An arginine projecting from a helix sat at the centre of the modelled binding site on this target, a ModE family transcriptional regulator from Methylobacteriaceae. The binder was a nanobody, and a script chose substitutions to try on the working design, meaning the best one found up to that point. All structures and effects described here were computed from predicted complexes and their interfaces, and none was measured.

The target sequence, possibly one domain of the protein: MFRDVVDGDAVGEEASISLRIELGTDTLLGPGKAALLGGIRETGSIAAAGRRMGMSYKRAWYLIDTLNKAFREPLVTASRGGKTGGVTQLTPMGDEILDCYQRMERLTLTAVAVELELLGTLMKPTVA

The starting nanobody: QVQLVESGGGLVQAGGSLTLSCVASGRTFGTLGMGWFRQAPGKEREFVAAIWLVDDETNYADSVKGRFTISRDDAKNTVYLQMNSLKPEETAVYYCAAILDDLPLDRPSNYDYWGQGTQVTVSS

The predicted pose of the binder on its target:
């Protein structure tokens, strides 16, 4: 997680793609929601995943509730307190959706890498 | 589809105040935040203020902090921008925008829907 560093090719790292996928009933799956799902998979906690993104717990739950209603099965299971606090994890559907999104990101970047590099070289230089 | 309609623009003297409104309609479910941007002639569109709708967390451009306040009325699907102590350089078309993913609020490219804009003119 802390290893999300630039790969060293400044031109390639300056150009990027933001993948936004419109699904079904106007559900948008994009970098923000995907990062939340990834954080939940890595930390086991909605609160921890939200904090990593600067997202309030209330917003994180709202997004989870929205995602759980958008697909055939819930993406995240969470139990609320009574025992020792909640247990949060991605369901098999949640894992599959996140993996699919991440594969789409990789495939897209690979497929258009030359075009992204070209666009980067054509940009007006940034002025401070 | 989300439709955004701004209102409340107009002519105001420097040092004056103005309140902009943005009414959201259509398929508003999934909208996570609302923002205000402005564009002066010959300049790029710049961030002014934004609010997350679930928890009312706000973000302001440094140039407007303390003078502008963003707020909302959830029952009316309306977001407001109260602008106080207006300066002539704040003359611009002001745009309302909606964001459907949890991304930084200060980047226009992160917003999915835009209003038509409302003109604000601040005379000296």

Numbering runs sequentially along each chain and follows no antibody scheme. At the start, the central arginine, target R59, lay against binder W52 and V54 and formed salt bridges with D55 and E57 in CDR2 and D102 in CDR3. CDR3 also covered the target's stretch from G30 to K33 and reached its R20. CDR1 met the target at D26, Y62 and L63.

The first design carried Y111A in CDR3, and its predicted binding was far worse than that of the starting nanobody. The tyrosine had only grazed target R20, yet with alanine no reliable pose emerged. So little contact could not explain the result, but the ring may have supported the fold of CDR3. The working design was unchanged.

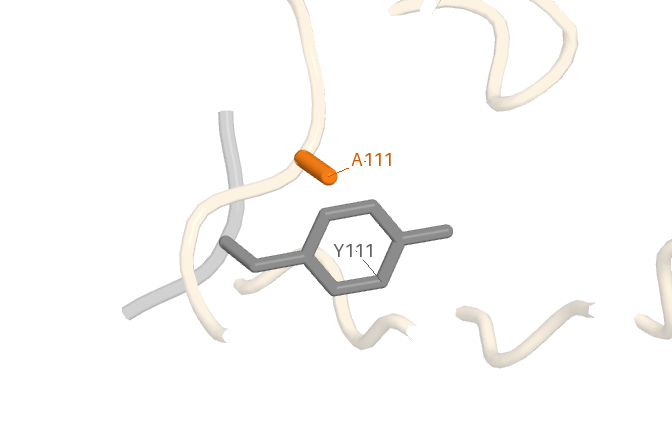
Y111A in close-up, with the old side chain gray and the new one orange; target residues are blue in these views, but none is near enough to be drawn here. These views use one predicted model apiece and draw its polar contacts as dashes; the text follows the consensus of the predictions, so the two can differ.

Predicted binding by the D101M variant trailed far behind that of the working design. In CDR3, D101 had nestled against target L28, G30 and G32 and hydrogen-bonded to the backbone of G32 and K33. Methionine lay against R20 and P31 instead, and binder S109 and N110 lost their backbone hydrogen bonds to R20. The aspartate had sat at the start of a target helix, where exposed backbone amides suit a short carboxylate, and methionine probably could not fill that role. D101 was kept.

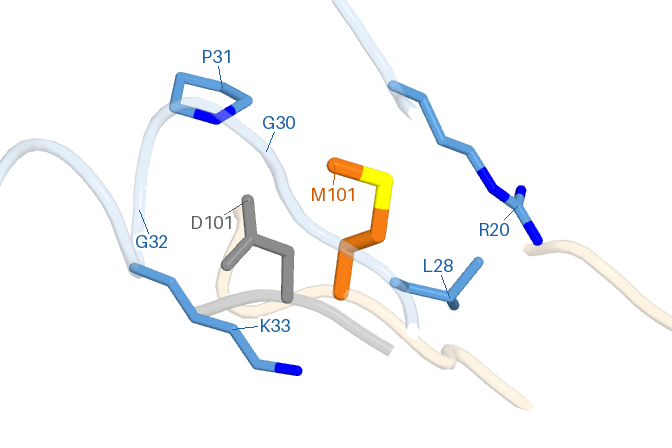
D101M with target R20, L28 and G30 to K33.

Introduced at the next position, D102Y greatly loosened modelled binding. The aspartate had rested on target M55 while pairing with R59, and the tyrosine variant could not be placed on the target with confidence. With no pose to inspect, it was unclear whether the bulk, the lost charge or a change in loop shape mattered. The substitution was dropped.

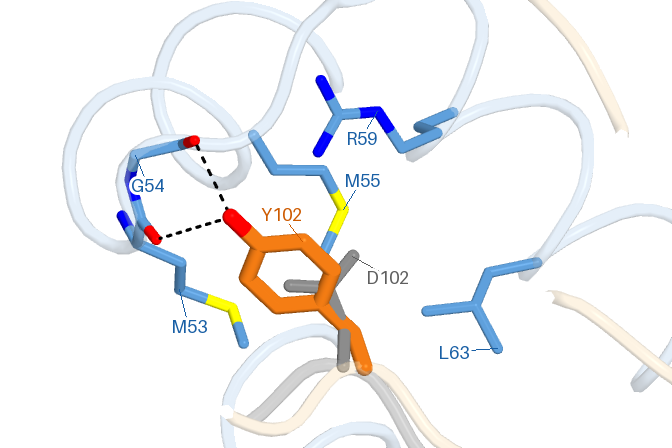
D102Y with target M53, G54, M55, R59 and L63.

With L100E, D102F and N110G together in CDR3, the modelled complex seemed more loosely bound. E100 kept the backbone hydrogen bond to target K33 but lost the leucine's nonpolar contact with L28. F102 exchanged the salt bridge for packing against M55, R59 and L63, while G110 gave up the backbone hydrogen bond to R20 and hardly reached it. Any of these could have contributed, and none of the substitutions was carried forward.

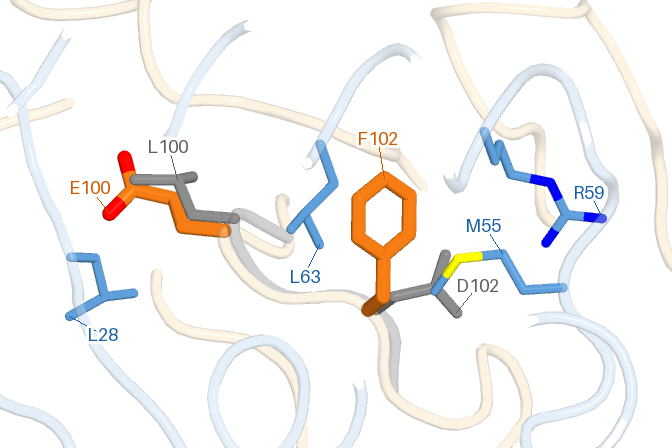
D102F and L100E with target L28, M55, R59 and L63.

In the model, D55E, D102Y and Y111F together appeared to leave the binder no better or worse at binding. E55 still hydrogen-bonded to target S56 and now leaned on K58, but a backbone hydrogen bond to R59 replaced its salt bridge. Y102 lay against M53, M55 and R59 and hydrogen-bonded to the backbone of G54. F111 skimmed R20 as the tyrosine had. Elsewhere, binder F29 reached target K69 and binder D112 reached L28, while V54 lost its backbone hydrogen bond to K58. Tyrosine at 102 could therefore be accommodated in this company, and the ring at 111 seemed to matter more than its hydroxyl. The working design stayed as it was.

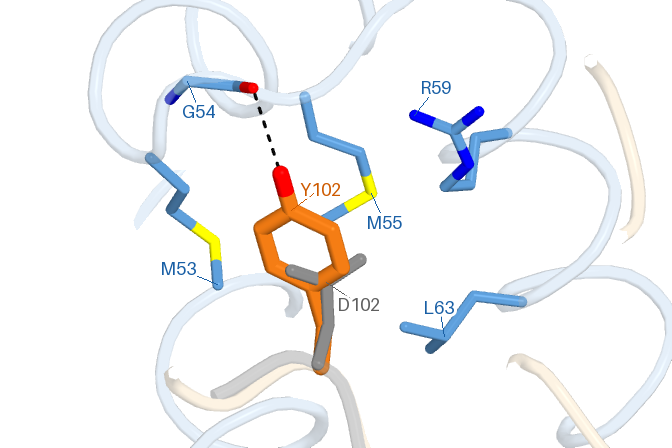
D102Y, as part of the combination, with target M53, G54, M55, R59 and L63.

The binder was next changed by F29H and L32I in CDR1 and D55Q in CDR2, with no net effect on predicted binding. The pose shifted. H29 made no lasting contact, and I32 left target Y62 and L63 to brush R59. Q55 packed along K58, R59 and Y62, with hydrogen bonds to R59 and the K58 backbone. Binder V54 came away from K58, E57 traded its salt bridge for a hydrogen bond to S56, and L100 and D101 gained contact with R20. Gains and losses apparently balanced, and the set was not adopted.

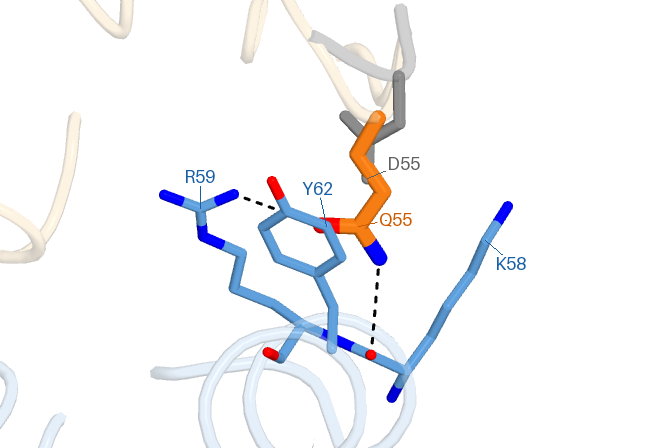
D55Q with target K58, R59 and Y62, the old binder laid onto the new pose.

Set against the working design, the combination of E57Q, D101E and L103N was predicted to be far worse. Q57 held target R59 by a hydrogen bond in place of a salt bridge, and N103 lost the leucine's contact with P31. E101 left the start of the helix for R20, and binder S109 and N110 again lost their hydrogen bonds to that arginine. The resemblance to D101M suggested that position 101 needed the short reach of aspartate as well as its charge, although this design could not apportion the loss. It was discarded.

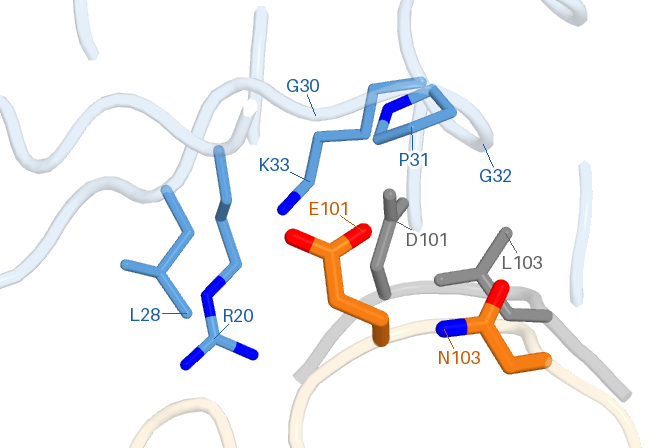
D101E and L103N with target R20, L28 and G30 to K33.

Predicted binding by the F29S variant surpassed that of the working design. In CDR1, the phenylalanine had pressed against target D26, whereas serine hydrogen-bonded to it. A small hydroxyl was plausibly a better partner for this loop carboxylate than a nonpolar ring. The variant became the working design.

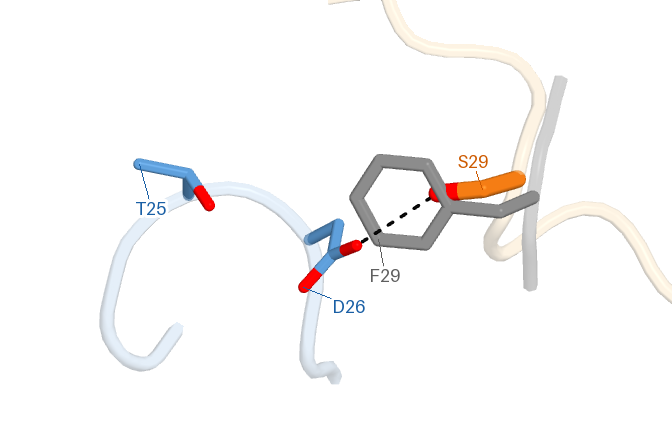
F29S with target T25 and D26.

Built into the new working design, G30R in CDR1 preserved modelled binding without improving it. The glycine had scarcely met target D26, while the arginine lay against it and formed a salt bridge with E22. Binder S109, however, lost its backbone hydrogen bond to R20. That loss, or the cost of ordering a long side chain, may have offset the new charge pair. The binder kept its glycine.

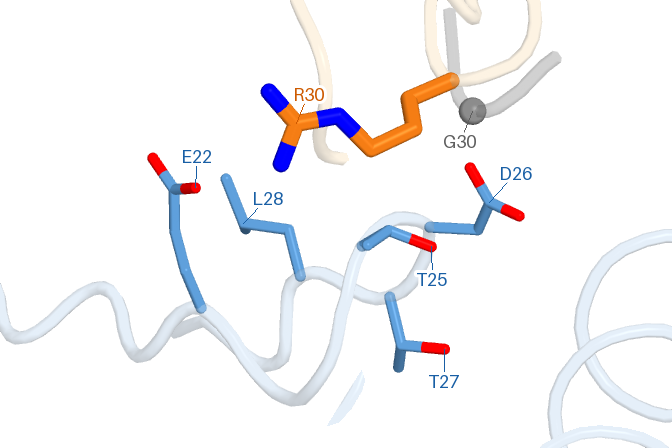
G30R with target E22 and T25 to L28.

With T31I in CDR1 and R107L and Y113A in CDR3, the modelled complex seemed more tightly bound. None of these positions had a persistent contact with the target before or after, so the contacts did not explain the gain. An effect on loop shape was possible, but no single substitution could be credited. All three entered the working design.

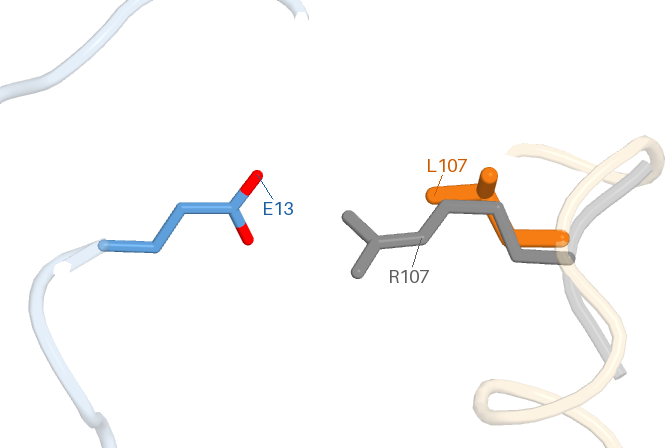
R107L with target E13.

In the model, D102P appeared to make the binder better at binding the target. The aspartate had by then been touching target M55 and L63 as well as pairing with R59. Proline gave up the salt bridge, kept both nonpolar contacts and added G32 and K33, while binder D55 lost a contact with K58. The compact ring probably fitted this partly hydrophobic hollow more readily than the aromatic rings had, and it may also have stiffened CDR3. With binder D55 and E57 already serving R59, the charge at 102 seemed dispensable. P102 joined the working design.

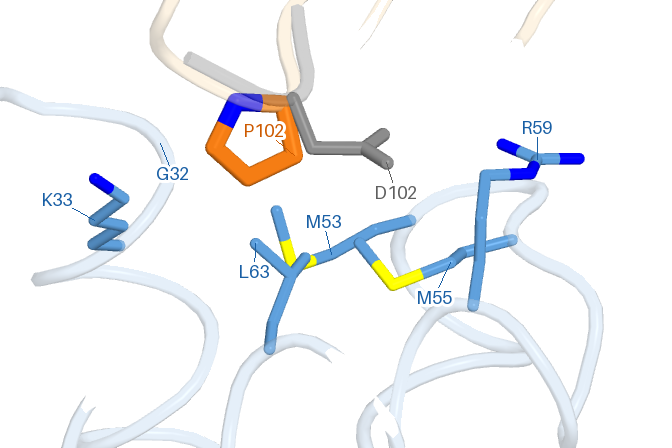
D102P with target G32, K33, M53, M55, R59 and L63.

The binder was then changed by S29T, D55S and P102H, and severe impairment of predicted binding followed. No dependable pose was found. The substitutions had replaced the serine bonded to target D26, the aspartate that held S56 and R59, and the proline in the hollow. Their effects could not be separated, and all were rejected.

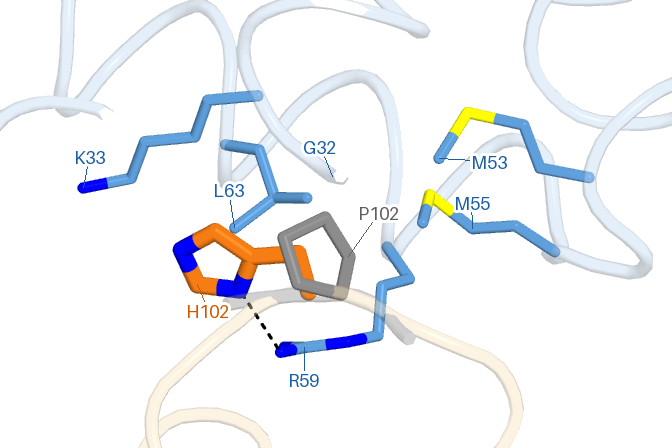
P102H with target G32, K33, M53, M55, R59 and L63.

Compared with the working design, L32Y in CDR1 was predicted to be worse. Tyrosine retained the leucine's contacts with target Y62 and L63 and also reached K33, but binder R27 lost its packing against T25. The larger ring may have nudged CDR1 out of position despite touching more of the target. L32 was retained.

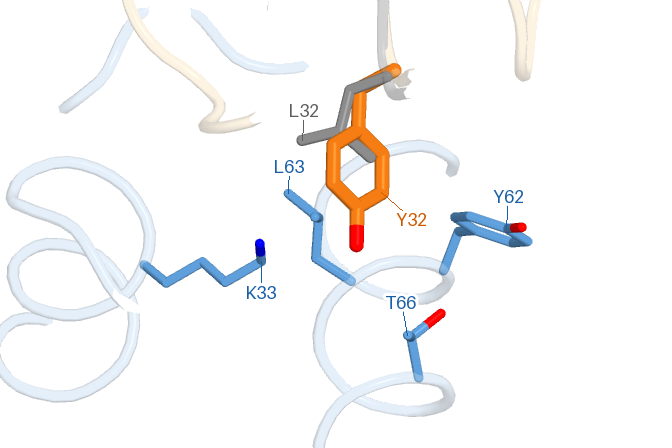
L32Y with target K33, Y62, L63 and T66.

Predicted binding by the D112T variant resembled that of the working design. The CDR3 aspartate had formed a salt bridge with target R20, while threonine only skirted R20 and L28. Binder N110 also lost its backbone hydrogen bond to R20. These interactions apparently added little, perhaps because water competed for them at the edge of the site. The working design kept D112.

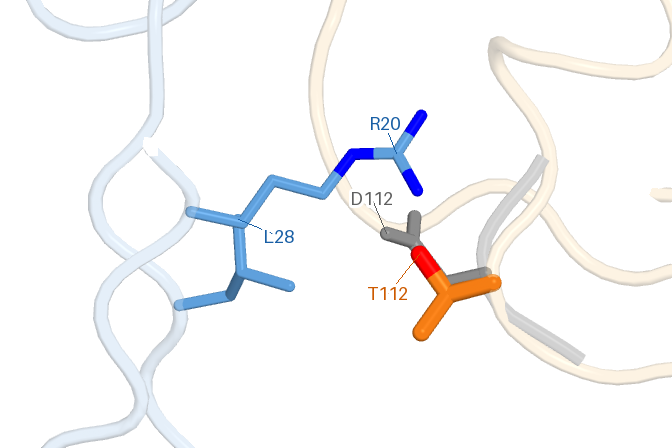
D112T with target R20 and L28.

Introduced together, V54L, E57K and Y111G greatly loosened modelled binding. No pose could be trusted. V54 had fitted against target K58, R59 and Y62, and E57 had paired with R59, where lysine would be expected to meet repulsion. Y111 had made no regular contact, but removing its ring echoed Y111A. No individual cause was isolated, and the working design stood.

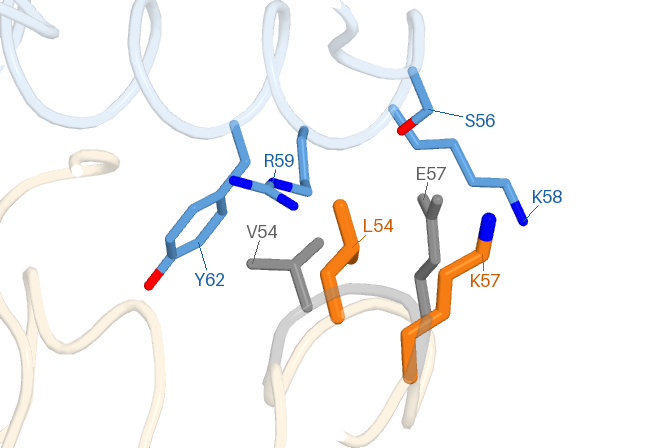
V54L and E57K with target S56, K58, R59 and Y62.

The best design overall carried F29S, T31I, D102P, R107L and Y113A. Its interface was modelled with confidence, and its predicted binding was far better than at the start.

Its sequence: QVQLVESGGGLVQAGGSLTLSCVASGRTSGILGMGWFRQAPGKEREFVAAIWLVDDETNYADSVKGRFTISRDDAKNTVYLQMNSLKPEETAVYYCAAILDPLPLDLPSNYDAWGQGTQVTVSS

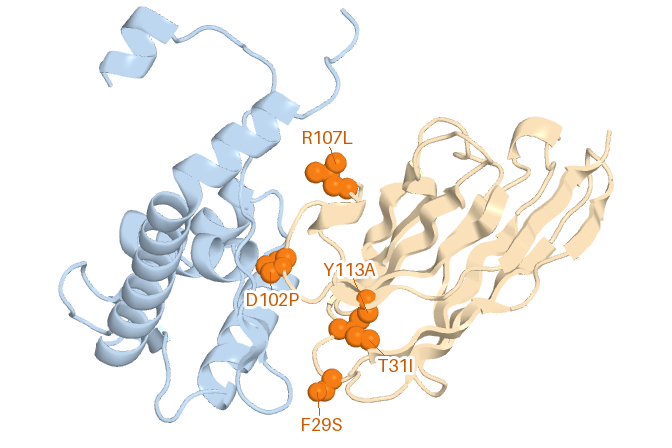
The whole final complex, with the target pale blue, the binder pale orange and the side chains that differ from the start as orange spheres.

Taken together, the predictions favored a binder anchored at the start of the target's short helical stretch and around R59. For the first anchor, they favored aspartate at binder position 101, bonded to the backbone of target G32 and K33, with leucines at 100 and 103 covering L28 and P31. For the second, they favored W52 and V54 packed against R59, with acidic side chains at 55 and 57, although the support for those flanking residues came only from combined substitutions. Proline was preferred at 102, against target M55 and L63, as were serine at 29 facing D26 and leucine at 32 against Y62 and L63. An aromatic ring at 111 seemed necessary despite making almost no contact, and I31, L107 and A113 helped as a group for reasons the contacts did not reveal.

The predictions argued against longer side chains at 101, tyrosine at 32 and very small residues at 111. Aromatic residues at 102 were at best neutral, and then only in combination. Neither adding a salt bridge to target E22 nor removing the one to R20 changed predicted binding appreciably, so close fit in the centre of the site appeared to count for more than charge pairs at its rim.